# Side-Chain Swaps in a Nanobody Modeled Against a J Domain-Containing Protein

An arginine projects from a helix of the target, a J domain-containing protein from a Myxococcales bacterium, beside a patch of leucines. The binder modeled against this surface was a 119-residue nanobody. All structures and binding outcomes were computed, and none was tested experimentally.

Target sequence: MSADWRTAVLRVAQRLDQLNYFQLLNLKQDASGTEIRGGFRRLAQHYHPDRLGGMDDPELHQAVSAIYRRITEAYSTLRNPITKAAYIEGLEGGELRLDTGKVRSRSLARKKAEEPGKTEAGKRHYQAALAALEKGDLRAAKSEIRSALLFERDEPGFQALLKRIESG

Starting nanobody: QVKLEESGGGLVQAGRSLRLSCAASEHALSYNDMGWFRQAPGKERESVAVIELYKDSTSYADSVKGRFTISRDNAKKTLYLQMNSLKPEDTAVYYCAAISIMMPEVDSWGQGTQVTVSS

Predicted starting complex, target first:
């Protein structure tokens, strides 16, 4: 392994925080899934830990490890449509790396908004109704959904489930 | 796709100046360090000047320091090399290059432009 390669690797490691994920993989923002995988594979081969061959060079090992982790982070984010979309949104605001806390918070907010009901009691009864339906207990399912409607009479999701249970 | 096209070469008397231009794609300028290389007859191609993507940090071969200046204009999608106080030993084909940051090697070359410096 040449001294020129070592110097180049150390320099790349120092510049990782300057690059967005598309730049790290040498991809345009409209890159296809095939292009994203190809970009990652070229870099993963170039920076494969096997190239270190048991060298006693901790600085070089740290540099290669940092590069490998960062290109893997870029690939993992860009290959997944959900994290890619979140990443692009953050990138437009100047963020070079995905904020996983933001992705998690948005996913939880969307899931919560799609669940029928506004009150905890209404939601609990709705879920109990679904559980009873799964067991085939129509009496319990009907009782639970009617209880959900006591808390939220006009909730469309609760009304729809009651109608479904009553029609069979 | 990286496309690079050099211009501005020619025959010039020693002590005079030339400015080389390189028309580059937006992708080349947004994703790479950029550089000028040269190859004299019978010699290996050598780095002349490099400008880094974000910091505009520049580096030069010892033989051209103080005489040559690399610059870029992202709005015009152009890389420049201002060559002052030219010497006969600067005679070479000059190449524009897009230099990969993550794989420290030249990603793309232009076709080259001849610079000939006469005594």
């Amino acid at each position: 392994m040449s001294a020129d390669w070592r110097t180049a690797v150390l320099r790349v490691a120092q510049r990782l925080d300057q690059l967005n994920y598309f730049q790290l993989l040498n991809l345009k923002q409209d890159a296809s899934g095939t292009e994203i995988r190809g970009g990652f594979r070229r870099l993963a081969q170039h920076y494969h830990p096997d190239r270190l061959g048991g060298m006693d060079d901790p600085e070089l090992h740290q540099a290669v490890s940092a590069i490998y982790r960062r290109i893997t982070e870029a690939y993992s984010t860009l290959r997944n449509p959900i994290t890619k979309a979140a990443y692009i949104e953050g990138l437009e605001g100047g963020e070079l790396r995905l904020d996983t806390g933001k992705v998690r918070s948005r996913s939880l907010a969307r899931k919560k908004a799609e669940e029928p009901g506004k009150t905890e009691a209404g939601k609990r009864h709705y879920q109990a109704a679904l559980a009873a339906l799964e067991k085939g207990d129509l009496r319990a399912a009907k009782s639970e959904i009617r209880s959900a409607l006591l808390f939220e009479r006009d909730e469309p999701g609760f009304q729809a489930l009651l109608k479904r249970i009553e029609s069979g | 796709q990286v496309k690079l096209e050099e211009s501005g070469g020619g025959l010039v008397q020693a002590g005079r100046s030339l400015r080389l231009s390189c028309a580059a794609s937006e992708h080349a300028l947004s994703y790479n360090d950029m550089g000028w290389f040269r190859q004299a007859p019978g010699k290996e191609r050598e780095s002349v000047a490099v400008i880094e993507l974000y910091k505009d940090s520049t580096s030069y071969a010892d033989s051209v320091k103080g005489r040559f200046t690399i610059s870029r204009d992202n709005a015009k999608k152009t890389l420049y090399l201002q060559m002052n106080s030219l010497k006969p030993e600067d005679t070479a084909v000059y190449y524009c290059a897009a230099i990969s940051i993550m794989m420290p090697e030249v990603d793309s070359w232009g076709q080259g432009t001849q610079v000939t410096v006469s005594s």

Numbering is sequential along each chain, and swaps always refer to the binder. Initially, binder Asp33 (CDR1) and Glu52 (CDR2) faced that arginine, target Arg15, and its neighbor Arg11, while CDR3 lay across target Leu19, Leu24 and Leu43. Each design was built from and compared with the best so far, termed the template.

## 1. p.Tyr54Ser + p.Ile101Val

For p.Tyr54Ser + p.Ile101Val, the predicted binding verdict was neutral. In CDR2, Tyr54 had rested against target Gln18 and Gln23, hydrogen-bonding to the latter; serine bonded to Gln18 instead. In CDR3, the shorter Val101 kept target Leu19 but lost Arg15. The smaller side chains seemed tolerable together, and the template was retained.

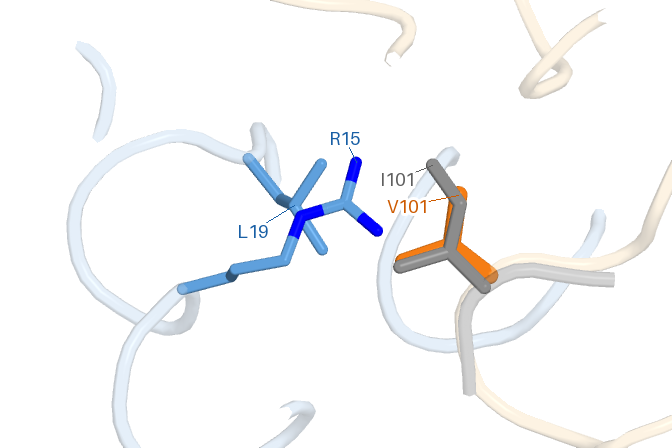
The p.Ile101Val swap near target Arg15 and Leu19, with the old side chain gray, the new one orange and target residues blue. In every panel, a dashed line is a polar contact in that particular model; the text goes by what most predictions agree on, which may be fewer bonds.

## 2. p.Met102Ile

The computed binding call for p.Met102Ile was a gain. At this CDR3 position, methionine had touched target Val12, Leu16, Leu19 and Leu24. Isoleucine met Leu24, Leu43 and Ile71, preserving the backbone hydrogen bond to target Tyr47. A branched, less flexible side chain probably suited this hydrophobic pocket better. This design became the template.

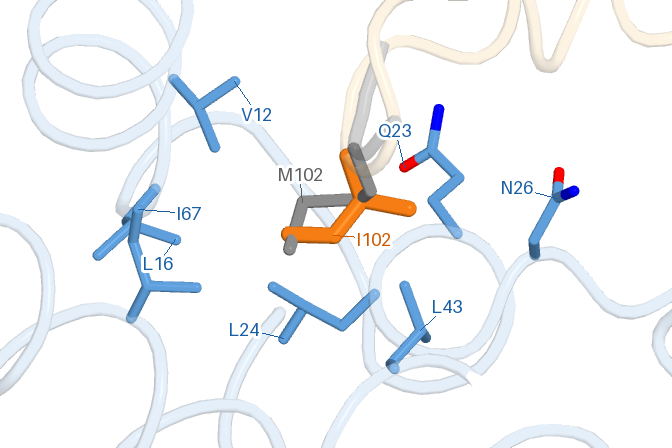
The p.Met102Ile swap among target residues including Val12, Leu24 and Leu43.

## 3. p.Tyr31Ile + p.Pro104Glu

Computationally, the binder carrying p.Tyr31Ile + p.Pro104Glu bound comparably to the template. In CDR1, Ile31 stayed against target Gln23 but lost the backbone bond to it and the contact with Phe22. In CDR3, Glu104 exchanged proline's contact with target Val12 for Ala8, hydrogen bonds to Ser2 and a salt bridge to Arg11. Binder Glu52 lost its own Arg11 bridge, perhaps cancelling the benefit. Neither swap was kept.

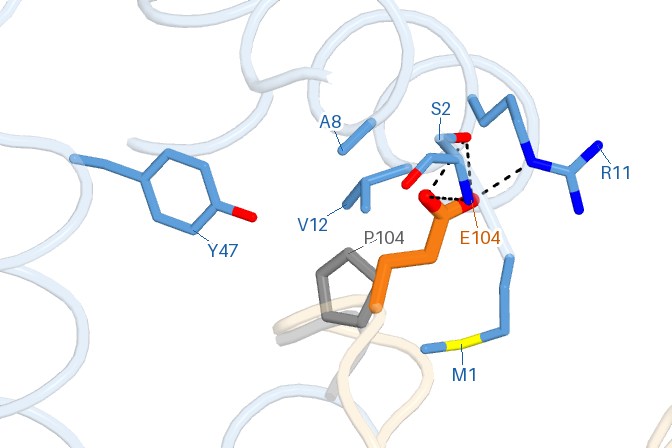
The p.Pro104Glu swap near target Ser2, Ala8, Arg11 and Val12.

## 4. p.Leu53Asp + p.Ile101Val

With p.Leu53Asp + p.Ile101Val, predicted binding deteriorated sharply, and the template stood. CDR2 residue 53 only grazed target Arg15 and Gln23 before and after, and Val101 retained Arg15 and Leu19. Binder Tyr54 lost its hydrogen bond to target Gln23, which hardly explained so large a decline. The earlier tolerance of Val101 cast suspicion on aspartate, without isolating it.

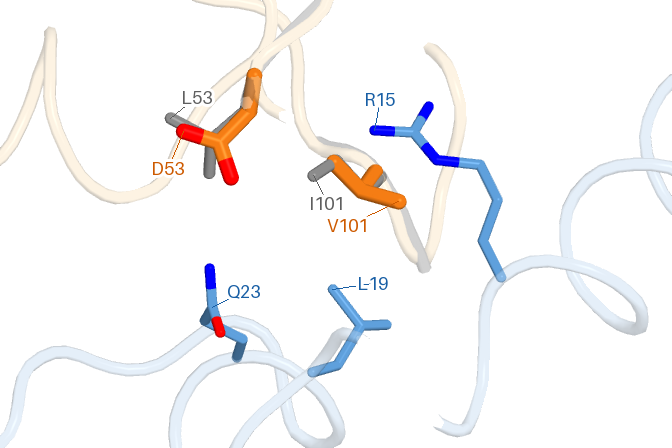
The p.Leu53Asp and p.Ile101Val swaps beside target Arg15, Leu19 and Gln23.

## 5. p.Asp33Ser + p.Leu53Phe + p.Lys55Met + p.Glu105Asp

The modeled verdict on p.Asp33Ser + p.Leu53Phe + p.Lys55Met + p.Glu105Asp was strongly unfavorable. No reliable complex emerged, and the design was discarded. Leu53 and Lys55 in CDR2 had only skimmed the target, and Glu105 in CDR3 had made no steady contact. Asp33, however, had formed a salt bridge with target Arg15, making its lost charge a plausible cause.

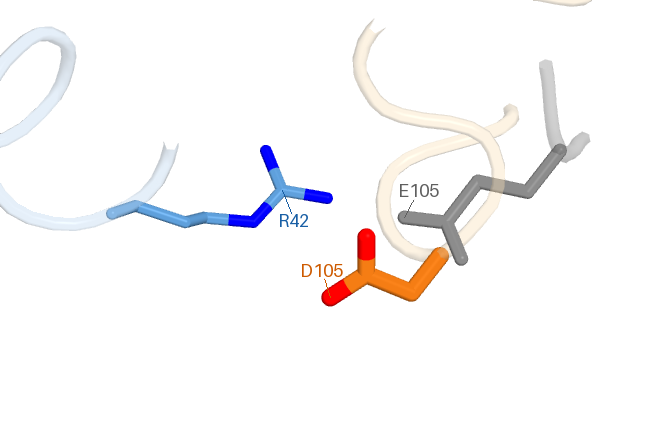
The p.Glu105Asp swap near target Arg42, with the variant laid onto the template's pose.

## 6. p.Ile101Tyr

The predicted call for p.Ile101Tyr was a large loss, leaving the template in place. Isoleucine had fitted against target Arg15 and Leu19, whereas the tyrosine variant could not be placed with confidence. The bulky aromatic ring probably needed more room than this position offered.

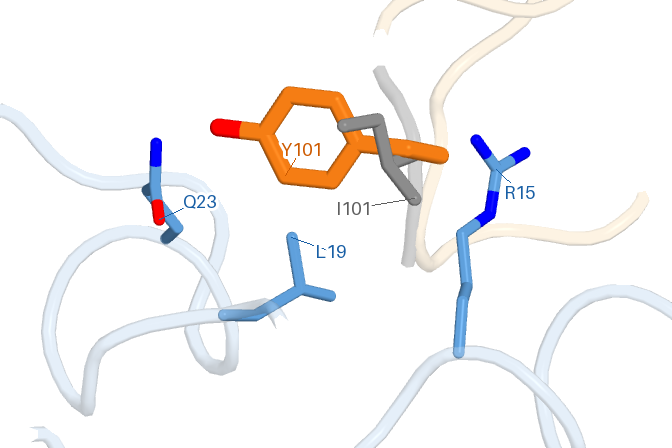
The p.Ile101Tyr swap beside target Arg15, Leu19 and Gln23.

## 7. p.Tyr31Met + p.Asp33Gly + p.Leu53Phe + p.Ile101Val

Computationally, p.Tyr31Met + p.Asp33Gly + p.Leu53Phe + p.Ile101Val bound far less favorably than the template and was dropped. Its orientation on the target was uncertain. The swaps removed the ring that had met target Phe22 and Gln23 and the acid paired with Arg15, and shortened residue 101. As in design 5, losing Asp33 coincided with gaining Phe53, so their effects remained entangled.

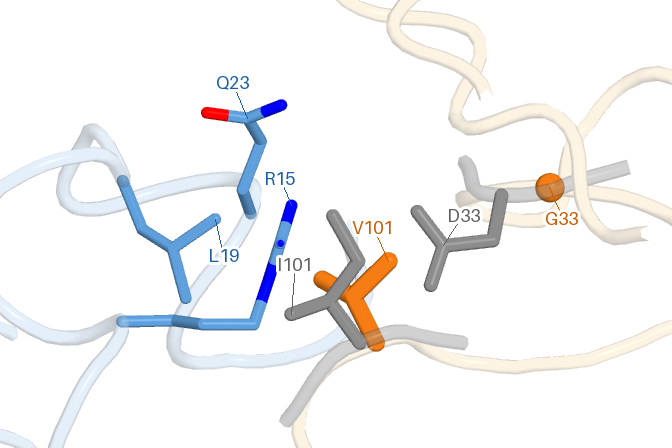
The p.Asp33Gly and p.Ile101Val swaps near target Arg15, Leu19 and Gln23.

## 8. p.Leu53Val + p.Tyr54Asp + p.Ser100Asn + p.Ile102Leu

With p.Leu53Val + p.Tyr54Asp + p.Ser100Asn + p.Ile102Leu, predicted binding improved. Asp54 traded tyrosine's hydrogen bond to target Gln23 for a salt bridge to Arg15, which binder Glu52 now also bridged. Leu102 gave up target Ile71 but added Val12 and Tyr47, keeping Leu24, Leu43 and the backbone bond. In CDR3, Asn100 leaned on target Asn26, where serine had hydrogen-bonded, and Val53 remained peripheral.

Better charge pairing and pocket filling may both have contributed, although no swap was isolated. All four entered the template.

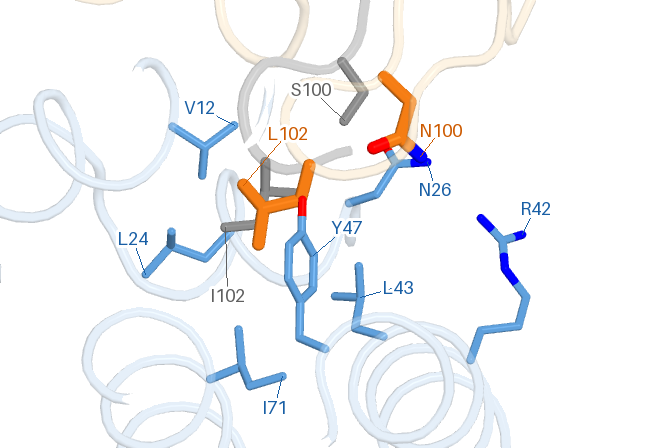
The p.Ser100Asn and p.Ile102Leu swaps near target Val12, Leu24, Asn26, Leu43 and Tyr47.

## 9. p.Asp33Asn + p.Asn100Gln

For p.Asp33Asn + p.Asn100Gln, the computed verdict was heavily unfavorable. Asparagine preserved the shape of Asp33 but not the charge that had paired with target Arg15, while glutamine lengthened the side chain resting on target Asn26. With no trustworthy pose, neither swap could be blamed individually, and both were set aside.

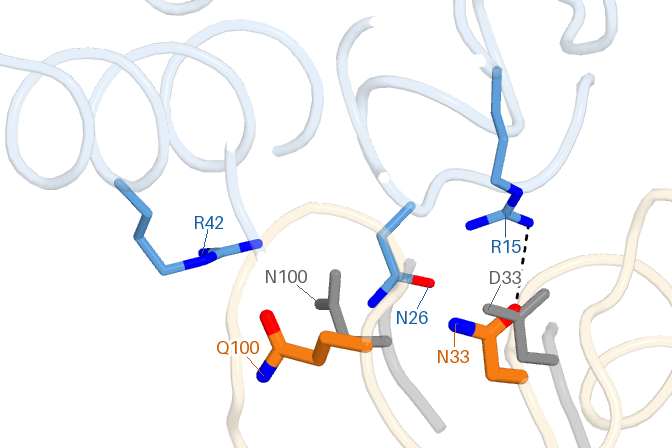
The p.Asp33Asn and p.Asn100Gln swaps near target Arg15, Asn26 and Arg42.

## 10. p.Tyr31His + p.Asp33Pro + p.Glu52Asp + p.Asn100Ser

The modeled call for p.Tyr31His + p.Asp33Pro + p.Glu52Asp + p.Asn100Ser was a severe loss. No dependable arrangement was found, and the template remained. Pro33 removed an acid facing target Arg15, and Asp52 shortened another that had reached Arg11 and Arg15, plausibly undermining charge pairing. The other swaps altered residues that had touched target Phe22, Gln23 and Asn26.

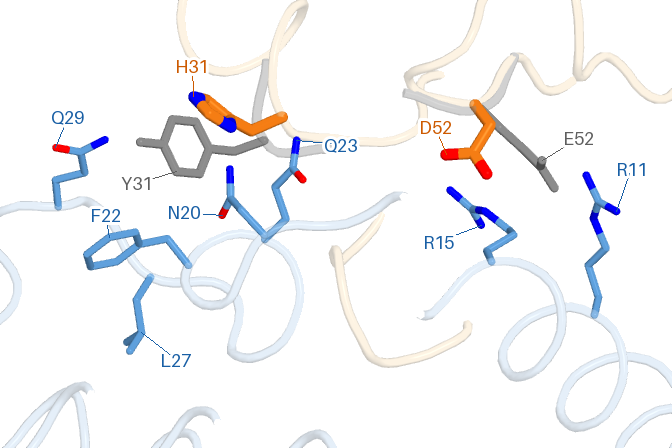
The p.Tyr31His and p.Glu52Asp swaps, laid onto the template's pose, near target Arg11, Arg15, Phe22 and Gln23.

## 11. p.Tyr31Ile + p.Met103Leu

Computationally, the binder carrying p.Tyr31Ile + p.Met103Leu bound more favorably than the template, and replaced it. Ile31 kept target Gln23 and exchanged Phe22 for Leu27, while binder Asn32 gained a hydrogen bond to target Asn26. In CDR3, Leu103 retained methionine's contacts with target Leu43 and His46 and added Arg42. Compact aliphatic groups may have fitted both surfaces more closely, although Ile31 had brought no net gain with a different partner in design 3.

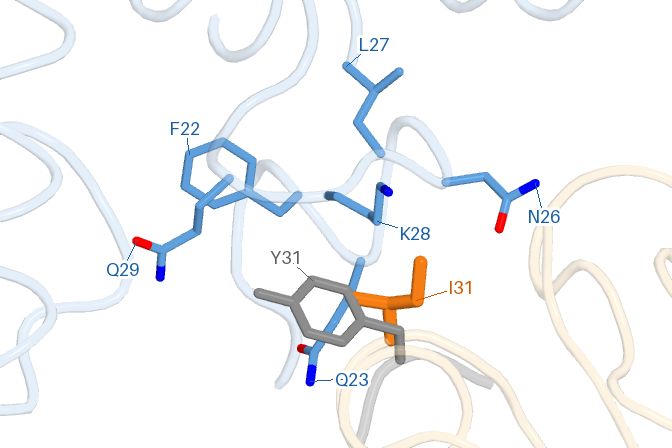
The p.Tyr31Ile swap beside target Phe22, Gln23, Asn26 and Leu27.

## 12. p.Leu29Phe + p.Glu52Ser + p.Asp54Ser + p.Pro104Glu

With p.Leu29Phe + p.Glu52Ser + p.Asp54Ser + p.Pro104Glu, predicted binding was essentially unchanged, as was the template. The serines gave up the CDR2 salt bridges to target Arg11 and Arg15, and CDR1 residue 29 still lacked steady contact. Glu104 bridged Arg11 and touched Val12, where proline had met target His46. That bridge may have compensated; the CDR2 acids appeared dispensable in this combination, which retained Asp33.

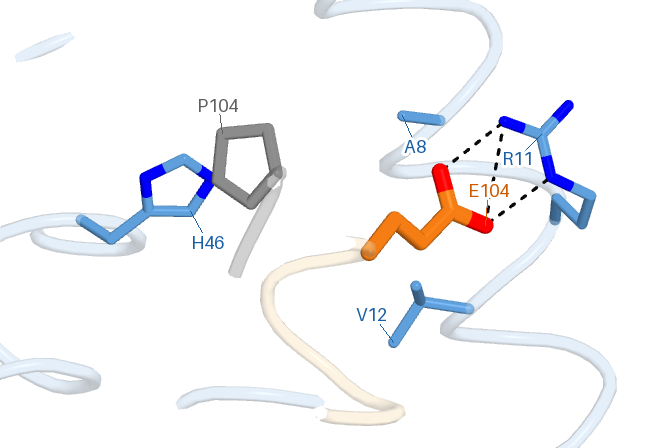
The p.Pro104Glu swap near target Ala8, Arg11, Val12 and His46.

## 13. p.Ile101Tyr + p.Glu105Tyr

The predicted verdict on p.Ile101Tyr + p.Glu105Tyr was very unfavorable, and neither swap was adopted. In the template, Ile101 touched target Leu19, and Glu105 by now formed a salt bridge with target Arg42. The variant had no well-defined pose. Tyr101 had behaved similarly alone, so the cost of losing that bridge remained unknown.

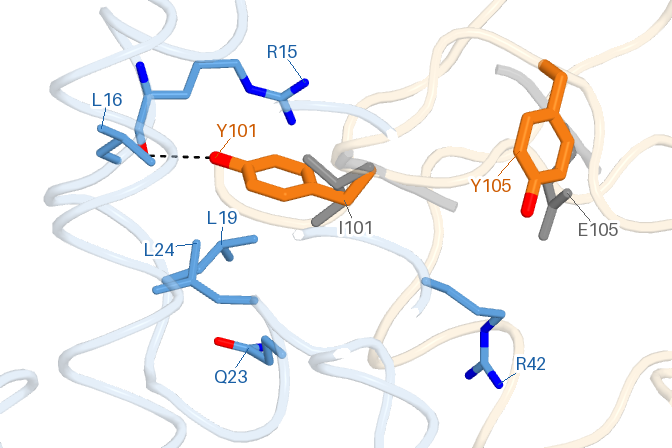
The p.Ile101Tyr and p.Glu105Tyr swaps near target Arg15, Leu19 and Arg42.

## 14. p.Glu52Lys

The computed call for p.Glu52Lys was a loss, and glutamate stayed. Lysine still lay against target Arg15 but replaced the salt bridges to Arg11 and Arg15 with a positive charge close to Arg15. Since neutral serine had been tolerated in design 12, repulsion probably added to the cost of the missing bridges.

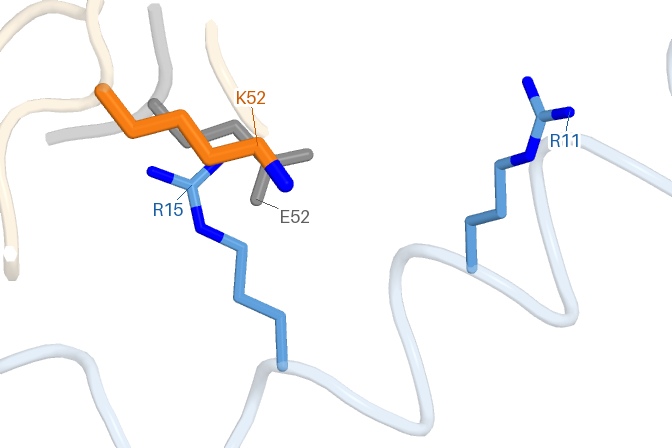
The p.Glu52Lys swap facing target Arg11 and Arg15.

## 15. p.Asp33Thr + p.Ser57Tyr

Computationally, p.Asp33Thr + p.Ser57Tyr bound much less favorably than the template and was not retained. The model settled on no convincing complex. Threonine could not supply the charge that had bridged target Arg15, and tyrosine added bulk where CDR2 Ser57 had just brushed target Arg11. Either could have been responsible, though the pattern at position 33 was recurring.

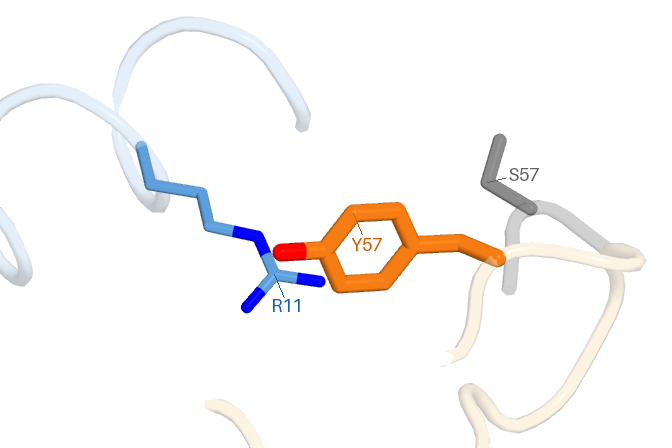
The p.Ser57Tyr swap near target Arg11.

## 16. p.Ile31Pro + p.Asp54Gln + p.Leu103Ile + p.Pro104Asp

With p.Ile31Pro + p.Asp54Gln + p.Leu103Ile + p.Pro104Asp, predicted binding deteriorated greatly, and the template held. Pro31 shifted from target Gln23 to Asn26, and binder Asn32 lost its hydrogen bond there, possibly because proline constrained CDR1. Gln54 traded the target Arg15 bridge for a hydrogen bond to Gln23, while Ile103 kept leucine's partners. Asp104 left target His46 and bridged Arg11, but binder Glu52 lost that arginine, as in design 3. No single cause could be assigned.

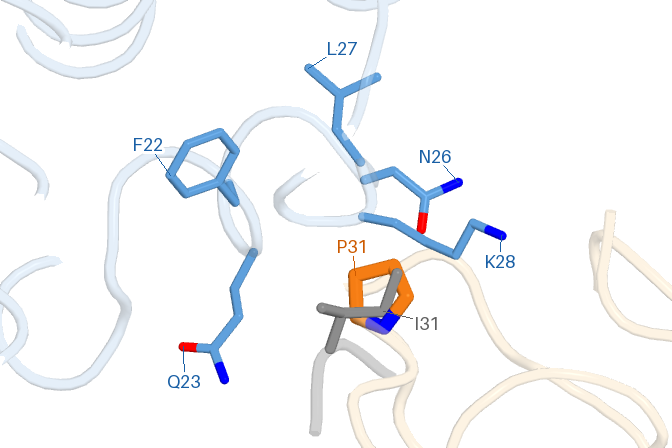
The p.Ile31Pro swap beside target Gln23, Asn26 and Leu27.

## 17. p.Ile101Asp

For p.Ile101Asp, the modeled verdict was strongly unfavorable, and isoleucine was kept. Its nonpolar contact with target Leu19 gave way to an unresolved pose. Despite the nearby Arg15, this position apparently needed a hydrophobic group, presumably because a carboxylate is costly to bury against leucine.

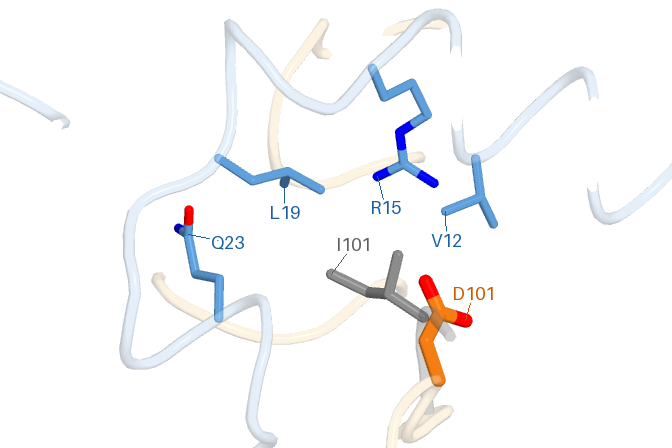
The p.Ile101Asp swap, laid onto the template's pose, near target Val12, Arg15, Leu19 and Gln23.

## 18. p.Ile31Leu + p.Asp33Asn

The predicted call for p.Ile31Leu + p.Asp33Asn was a loss, and the template was retained. Leu31 extended its contacts to target Phe22 and Lys28 and made a backbone bond to Asn26, but Asn33 only grazed Arg15. Binder Asp54 also lost its Arg15 bridge, Glu52 lost Arg11, and Lys55 approached the like charge of Arg15. Weakened charge pairing seemed to outweigh the broader CDR1 contact.

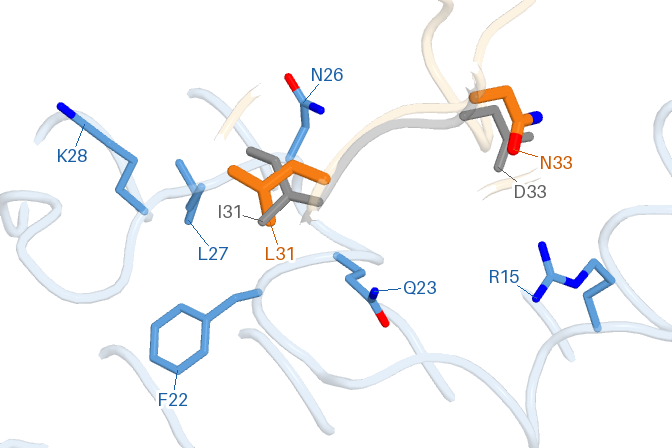
The p.Ile31Leu and p.Asp33Asn swaps near target Arg15, Phe22, Gln23, Asn26 and Lys28.

## The final design and the preferences of the target

Design 11 was the best overall, with a confidently modeled interface and predicted binding far better than at the start. It carried p.Tyr31Ile + p.Leu53Val + p.Tyr54Asp + p.Ser100Asn + p.Met102Leu + p.Met103Leu.

Final nanobody: QVKLEESGGGLVQAGRSLRLSCAASEHALSINDMGWFRQAPGKERESVAVIEVDKDSTSYADSVKGRFTISRDNAKKTLYLQMNSLKPEDTAVYYCAAINILLPEVDSWGQGTQVTVSS

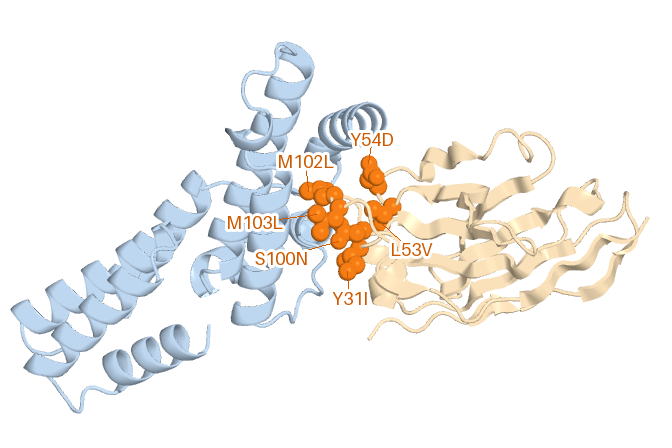
The final complex, with the target pale blue, the binder pale orange and side chains differing from the start as orange spheres.

The predictions favored acidic binder residues around target Arg15 and Arg11. Every design that replaced Asp33 fared worse, although it was never swapped alone. Glu52 and Asp54 suited the same region but appeared more replaceable, and an acid at 104 brought no net gain in any combination tried.

They also favored branched hydrophobic residues in CDR3: isoleucine at 101 against target Leu19, leucine or isoleucine at 102 against Leu24 and Leu43 with a backbone bond to Tyr47, and leucine at 103 along Arg42, Leu43 and His46. At the edge, binder Ile31 and Asn32 met the target surface from Gln23 to Leu27.

The clearest features to avoid, by these predictions, were tyrosine or aspartate at binder position 101 and a positive charge at 52. Combinations that removed Asp33, introduced proline into CDR1, or placed aspartate or phenylalanine at 53 also warranted caution.